# Designing a minibinder for bacterial dTTP/UTP pyrophosphatase

Target, dTTP/UTP pyrophosphatase: MTLVLASASPRRRALLAVLGIPFVVDPAAIDEPLPERHSHPERIARALARHKATVVAARRPGDWVLAADTVVVFRGRLLGKPESAEEAHAMLRLLRGRWHRVITAVALARGRRRWVDHTTTWVLMRQYSDEDITASIARGEPFDKAGGYAIQDPDLRPVESWRGCYCNVVGLSIWLTWRLLQQAGFPVSTPDERTLPPVCQQCPLAPAEVTSRTANRE

Starting binder: MTEFEDNVATVAVMAGYLQRQLRKVAANGGKMTPAERKKLREHYEVYRKYSGEVLAEAERLARQ

In silico complex, binder last:
């Protein structure tokens, strides 16, 4: 029995590691374009996460396979990875100073069994300047990221605020993943508060016992 | 969402990938590299799995 992460994302690897479970990486290597629009973008994220998990599970009988997919959504438009400097500039201008959604789905596969769930985080973008956009593009930052940005980017600092799970925007919700593993019957312990990123200790998805721990002390 | 709704969405996504890939193959005179053949097989197997589950559920509902 092995847990397999079907993603090449270093951020997803780092986030999954917080759960303290041994795992190996075997990426699905799926790079197909998103539809430009969809009225139910959560269905797209869930389908793509299940696709990745299913592809890897087919070559790993008996293993537990975990996959994820992130879609960035603005007014029904699904924003993928920009393919040119012009597209990256247009995406960052489109999102600037406005709210959008980031939806990440997590899928688990073992044998014929599948589990999938998702969470949505609302993100408000900062009023970064055109010069900020140009500098980010010059660094090559947008081209491997849905919507052309990373919430952890220390130079662009693109996000002003968010409502929901922060780690969801990074690429994988720790608490959603933990719940999905429990639901599937995978042995997983509650993550240690000292190893959790501080932002996850107050996450809306955190179990009540984590968020109320100071109230439960003697 | 129900498992059936997720299965239908997965089939629709996979059908899109297959269509795009096969259009490229047709445009290239039917030629594929080994990597392209592997990708086609992977897409098809996911499509087959979930379309089979959709059909099975549709057949159960017809018996109700």
């Amino acid at each position: 029995m092995t847990l397999v992460l079907a993603s090449a994302s270093p951020r997803r690897r780092a986030l999954l590691a917080v759960l303290g479970i041994p795992f190996v990486v075997d990426p699905a290597a799926i790079d197909e374009p998103l539809p430009e629009r969809h009225s139910h973008p959560e269905r797209i994220a869930r389908a793509l996460a299940r696709h990745k998990a299913t592809v890897v599970a087919a070559r790993r009988p008996g293993d537990w396979v975990l996959a994820a997919d992130t879609v960035v959504v603005f007014r029904g438009r699904l924003l993928g990875k920009p393919e040119s400097a012009e597209e990256a500039h247009a995406m960052l201008r489109l999102l600037r100073g406005r709210w959008h959604r980031v939806i990440t789905a997590v899928a688990l596969a073992r044998g014929r069994r599948r589990w999938v769930d998702h969470t949505t985080t609302w993100v408000l973008m900062r009023q970064y300047s055109d010069e900020d956009i140009t500098a980010s593009i010059a660094r090559g930052e947008p081209f491997d990221k849905a919507g052309g940005y990373a919430i952890q980017d220390p130079d662009l600092r693109p996000v002003e605020s968010w409502r929901g799970c922060y780690c969801n925007v990074v690429g994988l919700s720790i608490w959603l993943t933990w719940r999905l593993l429990q639901q599937a019957g995978f042995p997983v312990s509650t993550p240690d508060e000292r190893t959790l990123p501080p932002v996850c200790q107050q996450c809306p998805l955190a179990p009540a016992e984590v968020t109320s721990r100071t109230a439960n002390r003697e | 969402m129900t498992e059936f709704e997720d299965n239908v969405a997965t089939v629709a996504v996979m059908a899109g990938y297959l269509q795009r890939q096969l259009r490229k193959v047709a445009a290239n005179g039917g030629k594929m590299t080994p990597a392209e053949r592997k990708k086609l097989r992977e897409h098809y197997e996911v499509y087959r799995k979930y379309s089979g589950e959709v059909l099975a559920e549709a057949e159960r509902l017809a018996r109700q």

All structures and binding outcomes here are computed predictions, not measurements.

## The second helix and its neighbors

Q: In the starting binder, Ala9 touches target Arg43, Lys38 lies near target Arg59, Val46 meets target His51 and Thr54, and Tyr50 contacts target Arg50 while hydrogen-bonding to Thr54 and Arg114. Would Ala9Glu+Lys38Arg+Val46Ile+Tyr50Thr improve binding?

A: Probably not; it looks unchanged, so the starting binder remains the parent, the design to beat. Glu9 touches target Arg43, Ile44 and Ala47, and Ile46 meets target Val55 and Ala58. Arg38 has no stable partner, and Thr50 only grazes target Thr54. Gains and losses may cancel.

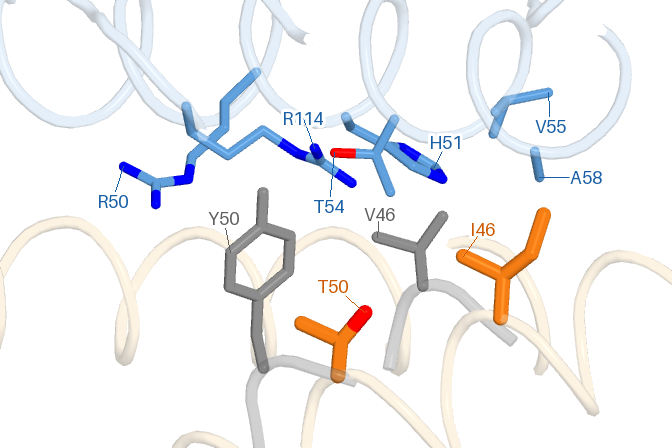
Val46Ile and Tyr50Thr near target Arg50, His51, Thr54, Val55, Ala58 and Arg114, with old side chains gray, new ones orange and target residues blue. Only one of the repeated predictions is pictured each time, with dashes for its possible hydrogen bonds; the text follows the consensus of the predictions, so the two can differ.

Q: Tyr50Phe removes the hydroxyl from the binder ring beside target Arg50, Thr54 and Arg114. Is predicted binding gained or reduced?

A: Gained, by a large margin, and this becomes the parent. Phe50 rests against target Arg114, and the binder shifts, bringing Thr10, Val13 and Met14 against target Arg50, His51 and Thr54, respectively. The hydroxyl's hydrogen bonds may have held the binder in a less favorable position.

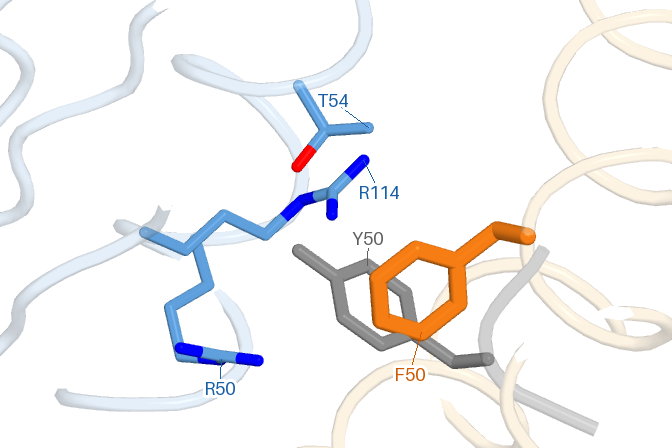
Tyr50Phe beside target Arg50, Thr54 and Arg114.

## Contacts along both helices

Q: Binder Ala9 grazes target Arg43 and Ala47, Thr10 hydrogen-bonds to target Arg50, Val13 nestles against target Ala47, Leu48 and His51, and Phe50 meets target Arg114. Is Ala9Leu+Thr10Trp+Val13Trp+Phe50Gln predicted to outperform the parent?

A: No, it falls far short, with no reliable placement on the target. The tryptophans may crowd a close-fitting surface, though losing the Phe50 ring could also matter.

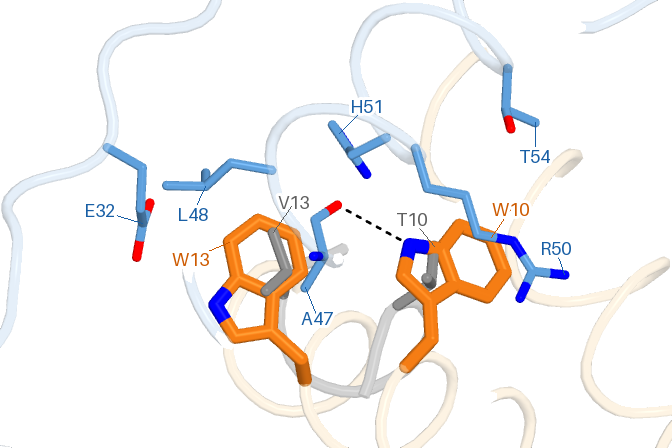
Val13Trp and Thr10Trp with target Glu32, Ala47, Leu48, Arg50, His51 and Thr54.

Q: Binder Tyr17 touches target Ile30, Glu32 and His51, and His43 touches target Ile30 and Val55. Binder Phe50 and Glu53 both contact target Arg114, with Glu53 also pairing with Arg112. After Tyr17Arg+His43Phe+Phe50Gln+Glu53Tyr, does predicted binding go down?

A: Yes, steeply, and the parent stays. The complex is too uncertain to read contacts from. Removing both an aromatic ring and an acid beside the target's arginines is one possible cause.

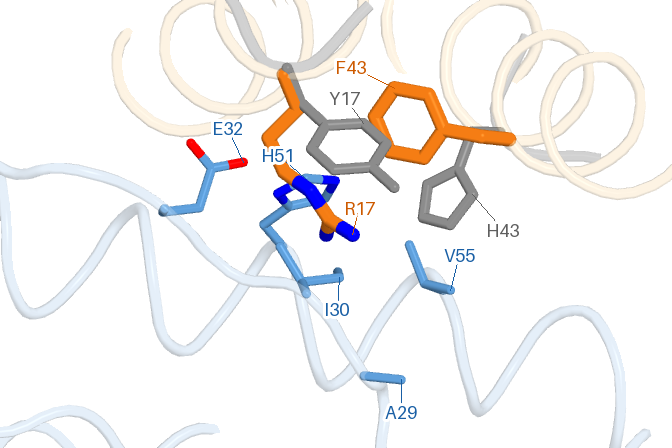
Tyr17Arg and His43Phe, overlaid on the parent's pose, with target Ala29, Ile30, Glu32, His51 and Val55.

Q: Binder Asp6 forms a salt bridge with target Arg46 and touches Arg50, while Phe50 leans on target Arg114. Is Asp6Met+Phe50Leu predicted to be beneficial, detrimental or neutral?

A: Strongly detrimental, so it is dropped. Met6 touches target Arg46 and Arg50 but has no charge to pair with them, and Leu50 makes no lasting contact. Binder Glu3 gains a salt bridge to target Arg50, while Glu53 loses one to target Arg114. Either substitution could be responsible.

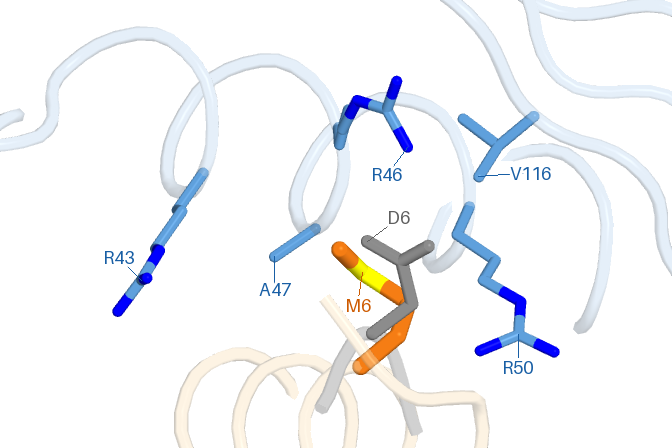
Asp6Met among target Arg43, Arg46, Ala47, Arg50 and Val116.

Q: Asp6Met+His43Asn replaces the binder acid paired with target Arg46 and the ring touching target Ile30 and Val55. In which direction does predicted binding move?

A: Sharply downward, with no dependable pose, and the parent stays. Phe50 is intact here, which adds suspicion to Asp6Met, although the smaller Asn43 might suffice to explain the loss.

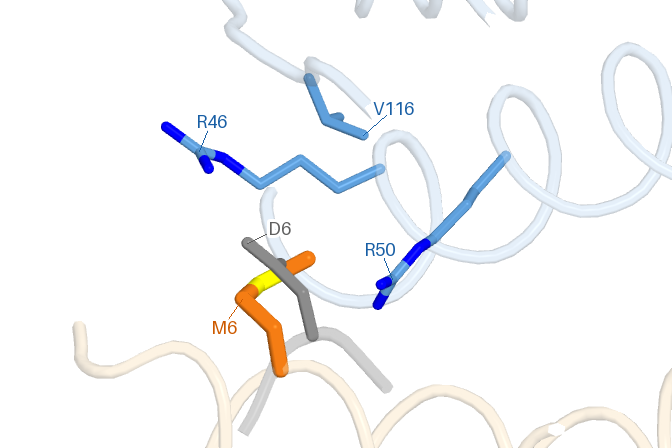
Asp6Met near target Arg46, Arg50 and Val116.

## Around target Ile30 and Val55

Q: Binder Tyr17 lies against target Ile30, Glu32 and His51, and Val46 against target Val55. Would Tyr17Lys+Val46Phe make the binder better?

A: Probably not; it looks much worse and is set aside. The model finds no convincing complex. Phenylalanine may be too bulky for valine's place, or lysine may be unwelcome on this arginine-rich face.

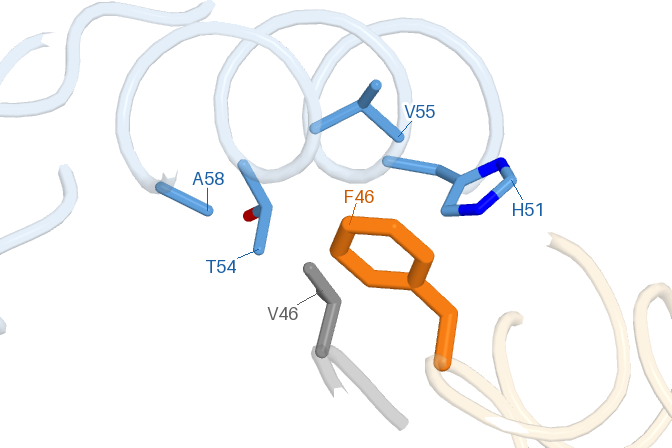
Val46Phe with target His51, Thr54, Val55 and Ala58.

Q: Val46Glu alone puts a charge on the binder where it touches target Val55. Is predicted binding gained or reduced?

A: Greatly reduced, so Val46 stays. The binder adopts a different pose, with Glu46 forming salt bridges to target Arg75 and Arg98. Burying an acid against valine is probably costly, and new salt bridges elsewhere need not mean a better design.

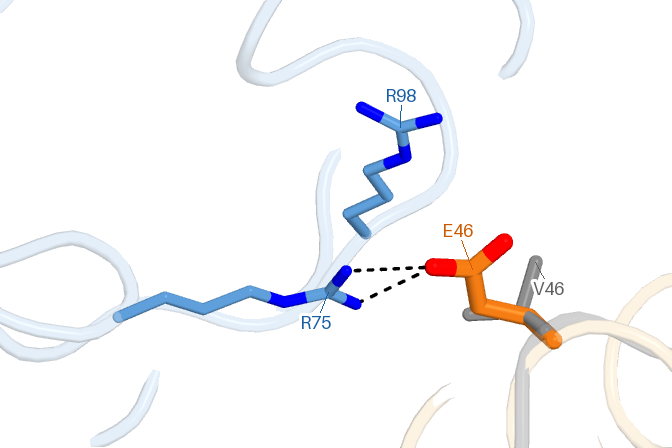
Val46Glu with target Arg75 and Arg98, the old binder overlaid on the new pose.

Q: Binder Glu5 has no regular partner, while His43 contacts target Ile30 and Val55. Is Glu5Arg+His43Asn expected to outperform the parent?

A: No, it does far worse, lacking a credible pose. Both His43Asn variants fare badly, suggesting that the ring's packing matters, but Arg5 also adds positive charge toward an already positive surface.

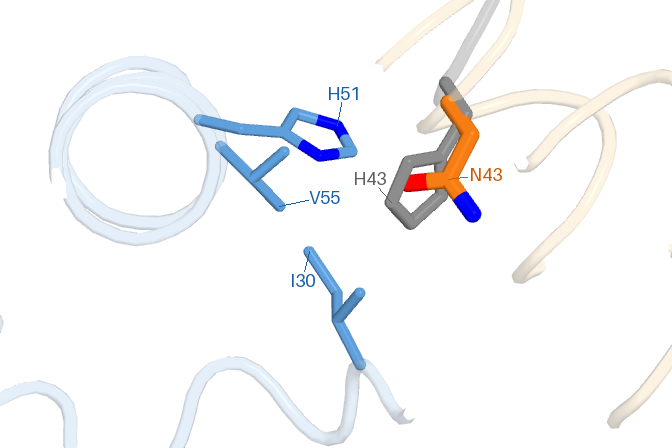
His43Asn beside target Ile30, His51 and Val55.

Q: Binder Asp6 pairs with target Arg46, Tyr17 touches target Ile30, Glu32 and His51, and Phe50 and Glu53 engage the target's Arg112/Arg114 patch. After Asp6Arg+Tyr17Leu+Phe50Met+Glu53Val, does predicted binding go down?

A: Yes, a long way, and the parent is kept. No trustworthy arrangement emerges. Arg6 plausibly repels the target's arginines and Val53 cannot form salt bridges, but no single substitution can be blamed.

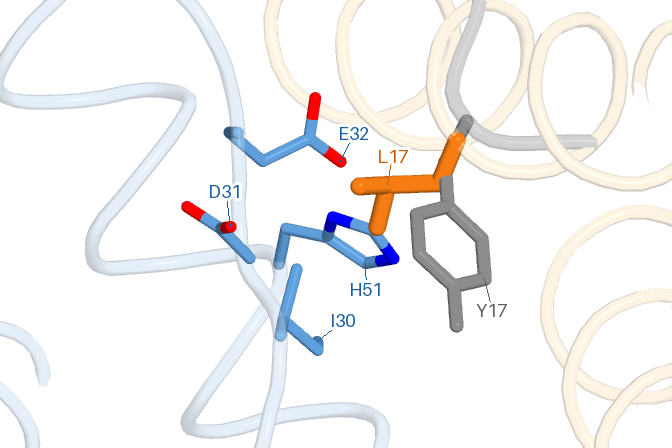
Tyr17Leu, overlaid on the parent's pose, with target Ile30, Asp31, Glu32 and His51.

## The first helix and the target loop

Q: Binder Asn7 hydrogen-bonds to target Arg50, and Gly16 has no steady partner. Tyr17 meets target Ile30, Glu32 and His51, while Arg20 pairs with target Glu32 and touches Pro33. Is Asn7Asp+Gly16Ala+Tyr17His+Arg20Ser predicted to be beneficial, detrimental or neutral?

A: Neutral, so the parent stands. Asp7 forms a salt bridge with target Arg50, His17 retains target Ile30 and His51, Ser20 touches target Pro33, and Ala16 just brushes it. The new charge pair may be offset by the lost contacts with target Glu32, among others.

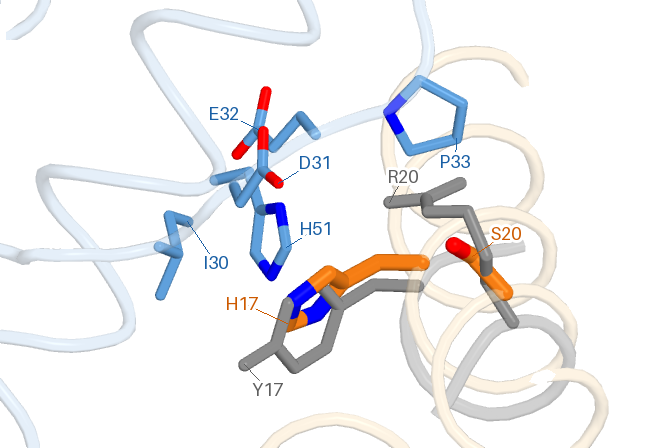
Tyr17His and Arg20Ser with target Ile30, Asp31, Glu32, Pro33 and His51.

Q: Asn7Asp+Arg20Ser changes only the binder residues hydrogen-bonded to target Arg50 and paired with target Glu32. In which direction does predicted binding move?

A: Upward, and this becomes the parent. Asp7 again pairs with target Arg50, Ser20 touches target Pro33, and binder Lys24 gains a salt bridge to target Asp31. Both substitutions make the binder more negative, which may suit this surface. Comparison with the previous round suggests that Gly16Ala+Tyr17His cancels the benefit.

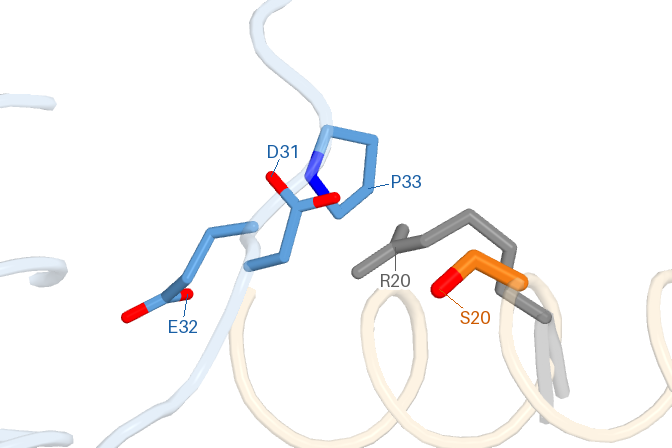
Arg20Ser near target Asp31, Glu32 and Pro33.

Q: Binder Asp6 pairs with target Arg46 and touches Arg50, and Tyr17 now meets target Ile30, Asp31 and His51. Would Asp6Glu+Tyr17Ser improve binding?

A: Probably not; it looks level, and the parent is retained. Glu6 preserves the acid's contacts. Ser17 hydrogen-bonds to the backbone of target Asp31, and binder Ser20 and Gln21 also engage that residue. These contacts may compensate for the missing ring.

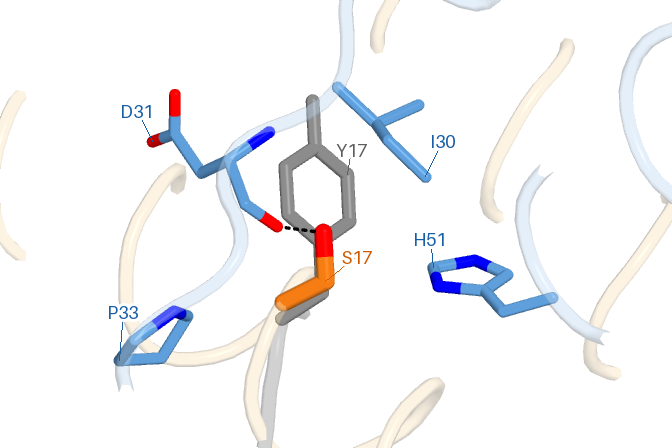
Tyr17Ser with target Ile30, Asp31, Pro33 and His51.

## Side chains flanking the central contacts

Q: Binder Asp6 contacts target Arg46 and Arg50, while Lys38 has no stable partner. Is predicted binding gained or reduced with Asp6Glu+Lys38Arg?

A: Neither; it is about the same, so the parent stays. Both substitutions conserve charge: Glu6 keeps the salt bridge to target Arg46, and Arg38 remains unengaged. Contacts gained and lost elsewhere seem to balance.

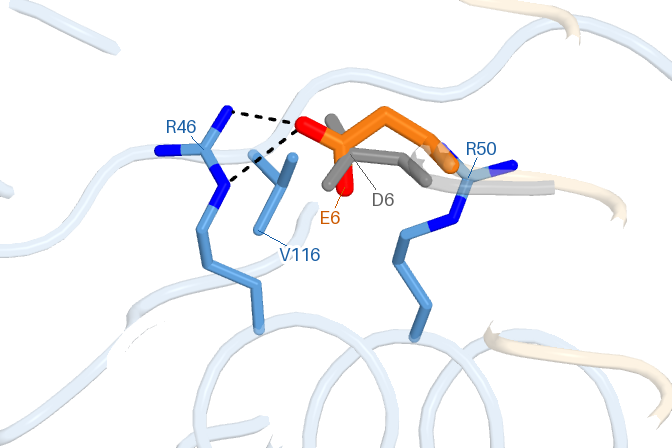
Asp6Glu beside target Arg46, Arg50 and Val116.

Q: Binder Lys24 pairs with target Asp31, and Lys49 sits near the similarly charged target Arg112. Is Lys24Ala+Lys49Glu expected to outperform the parent?

A: No, it is far worse and is discarded, having no well-defined pose. Glu49 might have relieved repulsion, so losing the Lys24 salt bridge is the more obvious suspect, though unproven. Extra negative charge evidently does not always help.

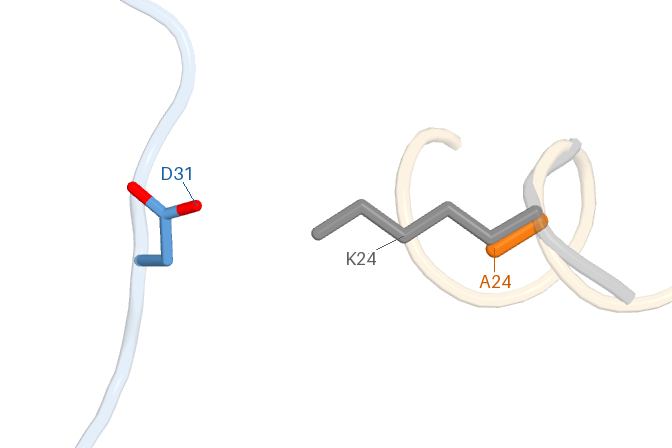
Lys24Ala, overlaid on the parent's pose, near target Asp31.

Q: Binder Met14 rests on target His51 and Thr54, and Gly16 skims target Pro33. After Met14Ile+Gly16Phe, does predicted binding go down?

A: Yes, it does, and the parent remains. Ile14 keeps target His51 but loses Thr54. Phe16 meets target Pro33, while binder Ser20 loses that contact. Isoleucine may lack methionine's reach, and the new ring may merely displace a neighbor.

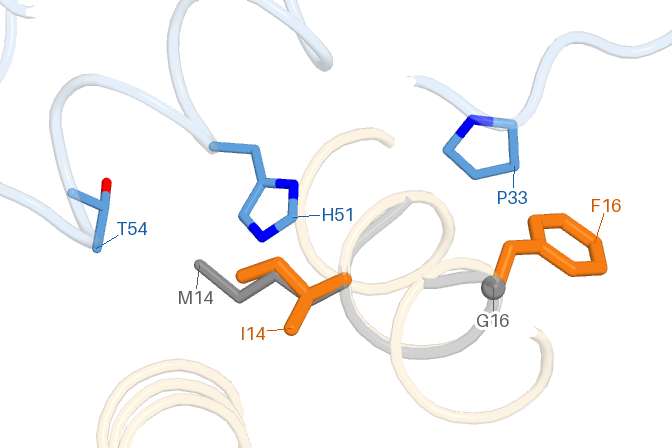
Met14Ile and Gly16Phe with target Pro33, His51 and Thr54.

Q: Binder Asp6 pairs with target Arg46, Ala9 touches target Arg43, Gly16 skims target Pro33, and Tyr17 meets target Ile30, Asp31 and His51. Is Asp6Glu+Ala9Asp+Gly16Ala+Tyr17Ser predicted to be beneficial, detrimental or neutral?

A: Beneficial, and all are kept. Asp9 adds a salt bridge to target Arg43, Glu6 holds target Arg46, Ser17 bonds to the target's Asp31 backbone, and Ala16 still only grazes target Pro33. Since Asp6Glu+Tyr17Ser was neutral, the gain points to Ala9Asp+Gly16Ala, perhaps through the new charge pair or alanine's preference for helices.

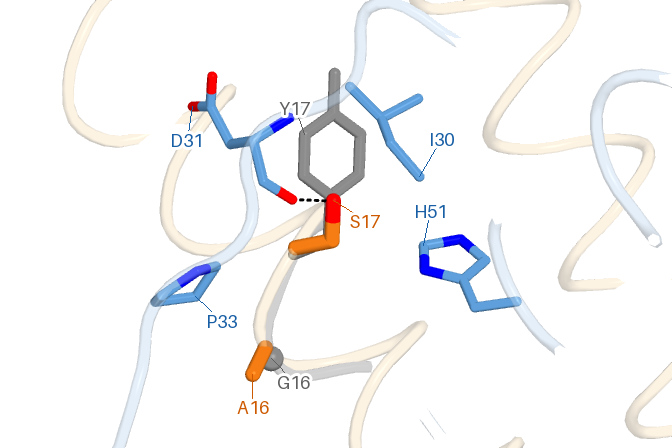
Tyr17Ser and Gly16Ala with target Ile30, Asp31, Pro33 and His51.

## What the target wants

The best design carries Asp6Glu+Asn7Asp+Ala9Asp+Gly16Ala+Tyr17Ser+Arg20Ser+Tyr50Phe. It has a confidently modelled interface and is predicted to bind far better than the starting binder.

Final binder: MTEFEEDVDTVAVMAASLQSQLRKVAANGGKMTPAERKKLREHYEVYRKFSGEVLAEAERLARQ

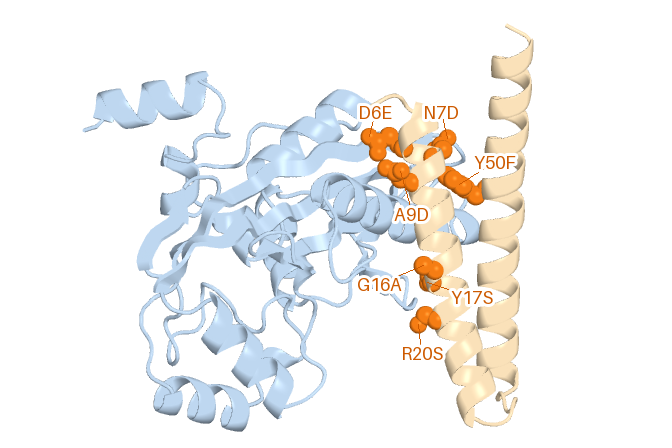
The final complex, with the target pale blue, the binder pale orange and side chains changed from the start as orange spheres.

The predictions favor acids early in the binder's first helix: Glu3 and Asp7 pair with target Arg50, Glu6 with target Arg46, and Asp9 with target Arg43. On the second helix, they favor phenylalanine at position 50, against target Thr54 and Arg114, with Glu53 nearby pairing with target Arg112.

The center appears to need moderately sized side chains. Binder Thr10, Val13, Met14 and His43 surround target His51, and the nonpolar Val46 covers target Val55. At the loop, small polar Ser17 and Ser20 hydrogen-bond to target Asp31, while Lys24 supplies an opposite charge.

The clearest thing to avoid is an acid at binder position 46. With less certainty, because the substitutions came in groups, the predictions also disfavor bulky rings at 10, 13, 16 and 46, basic residues at 17, and giving up the acids at 6 and 53, the rings at 43 and 50, or Lys24.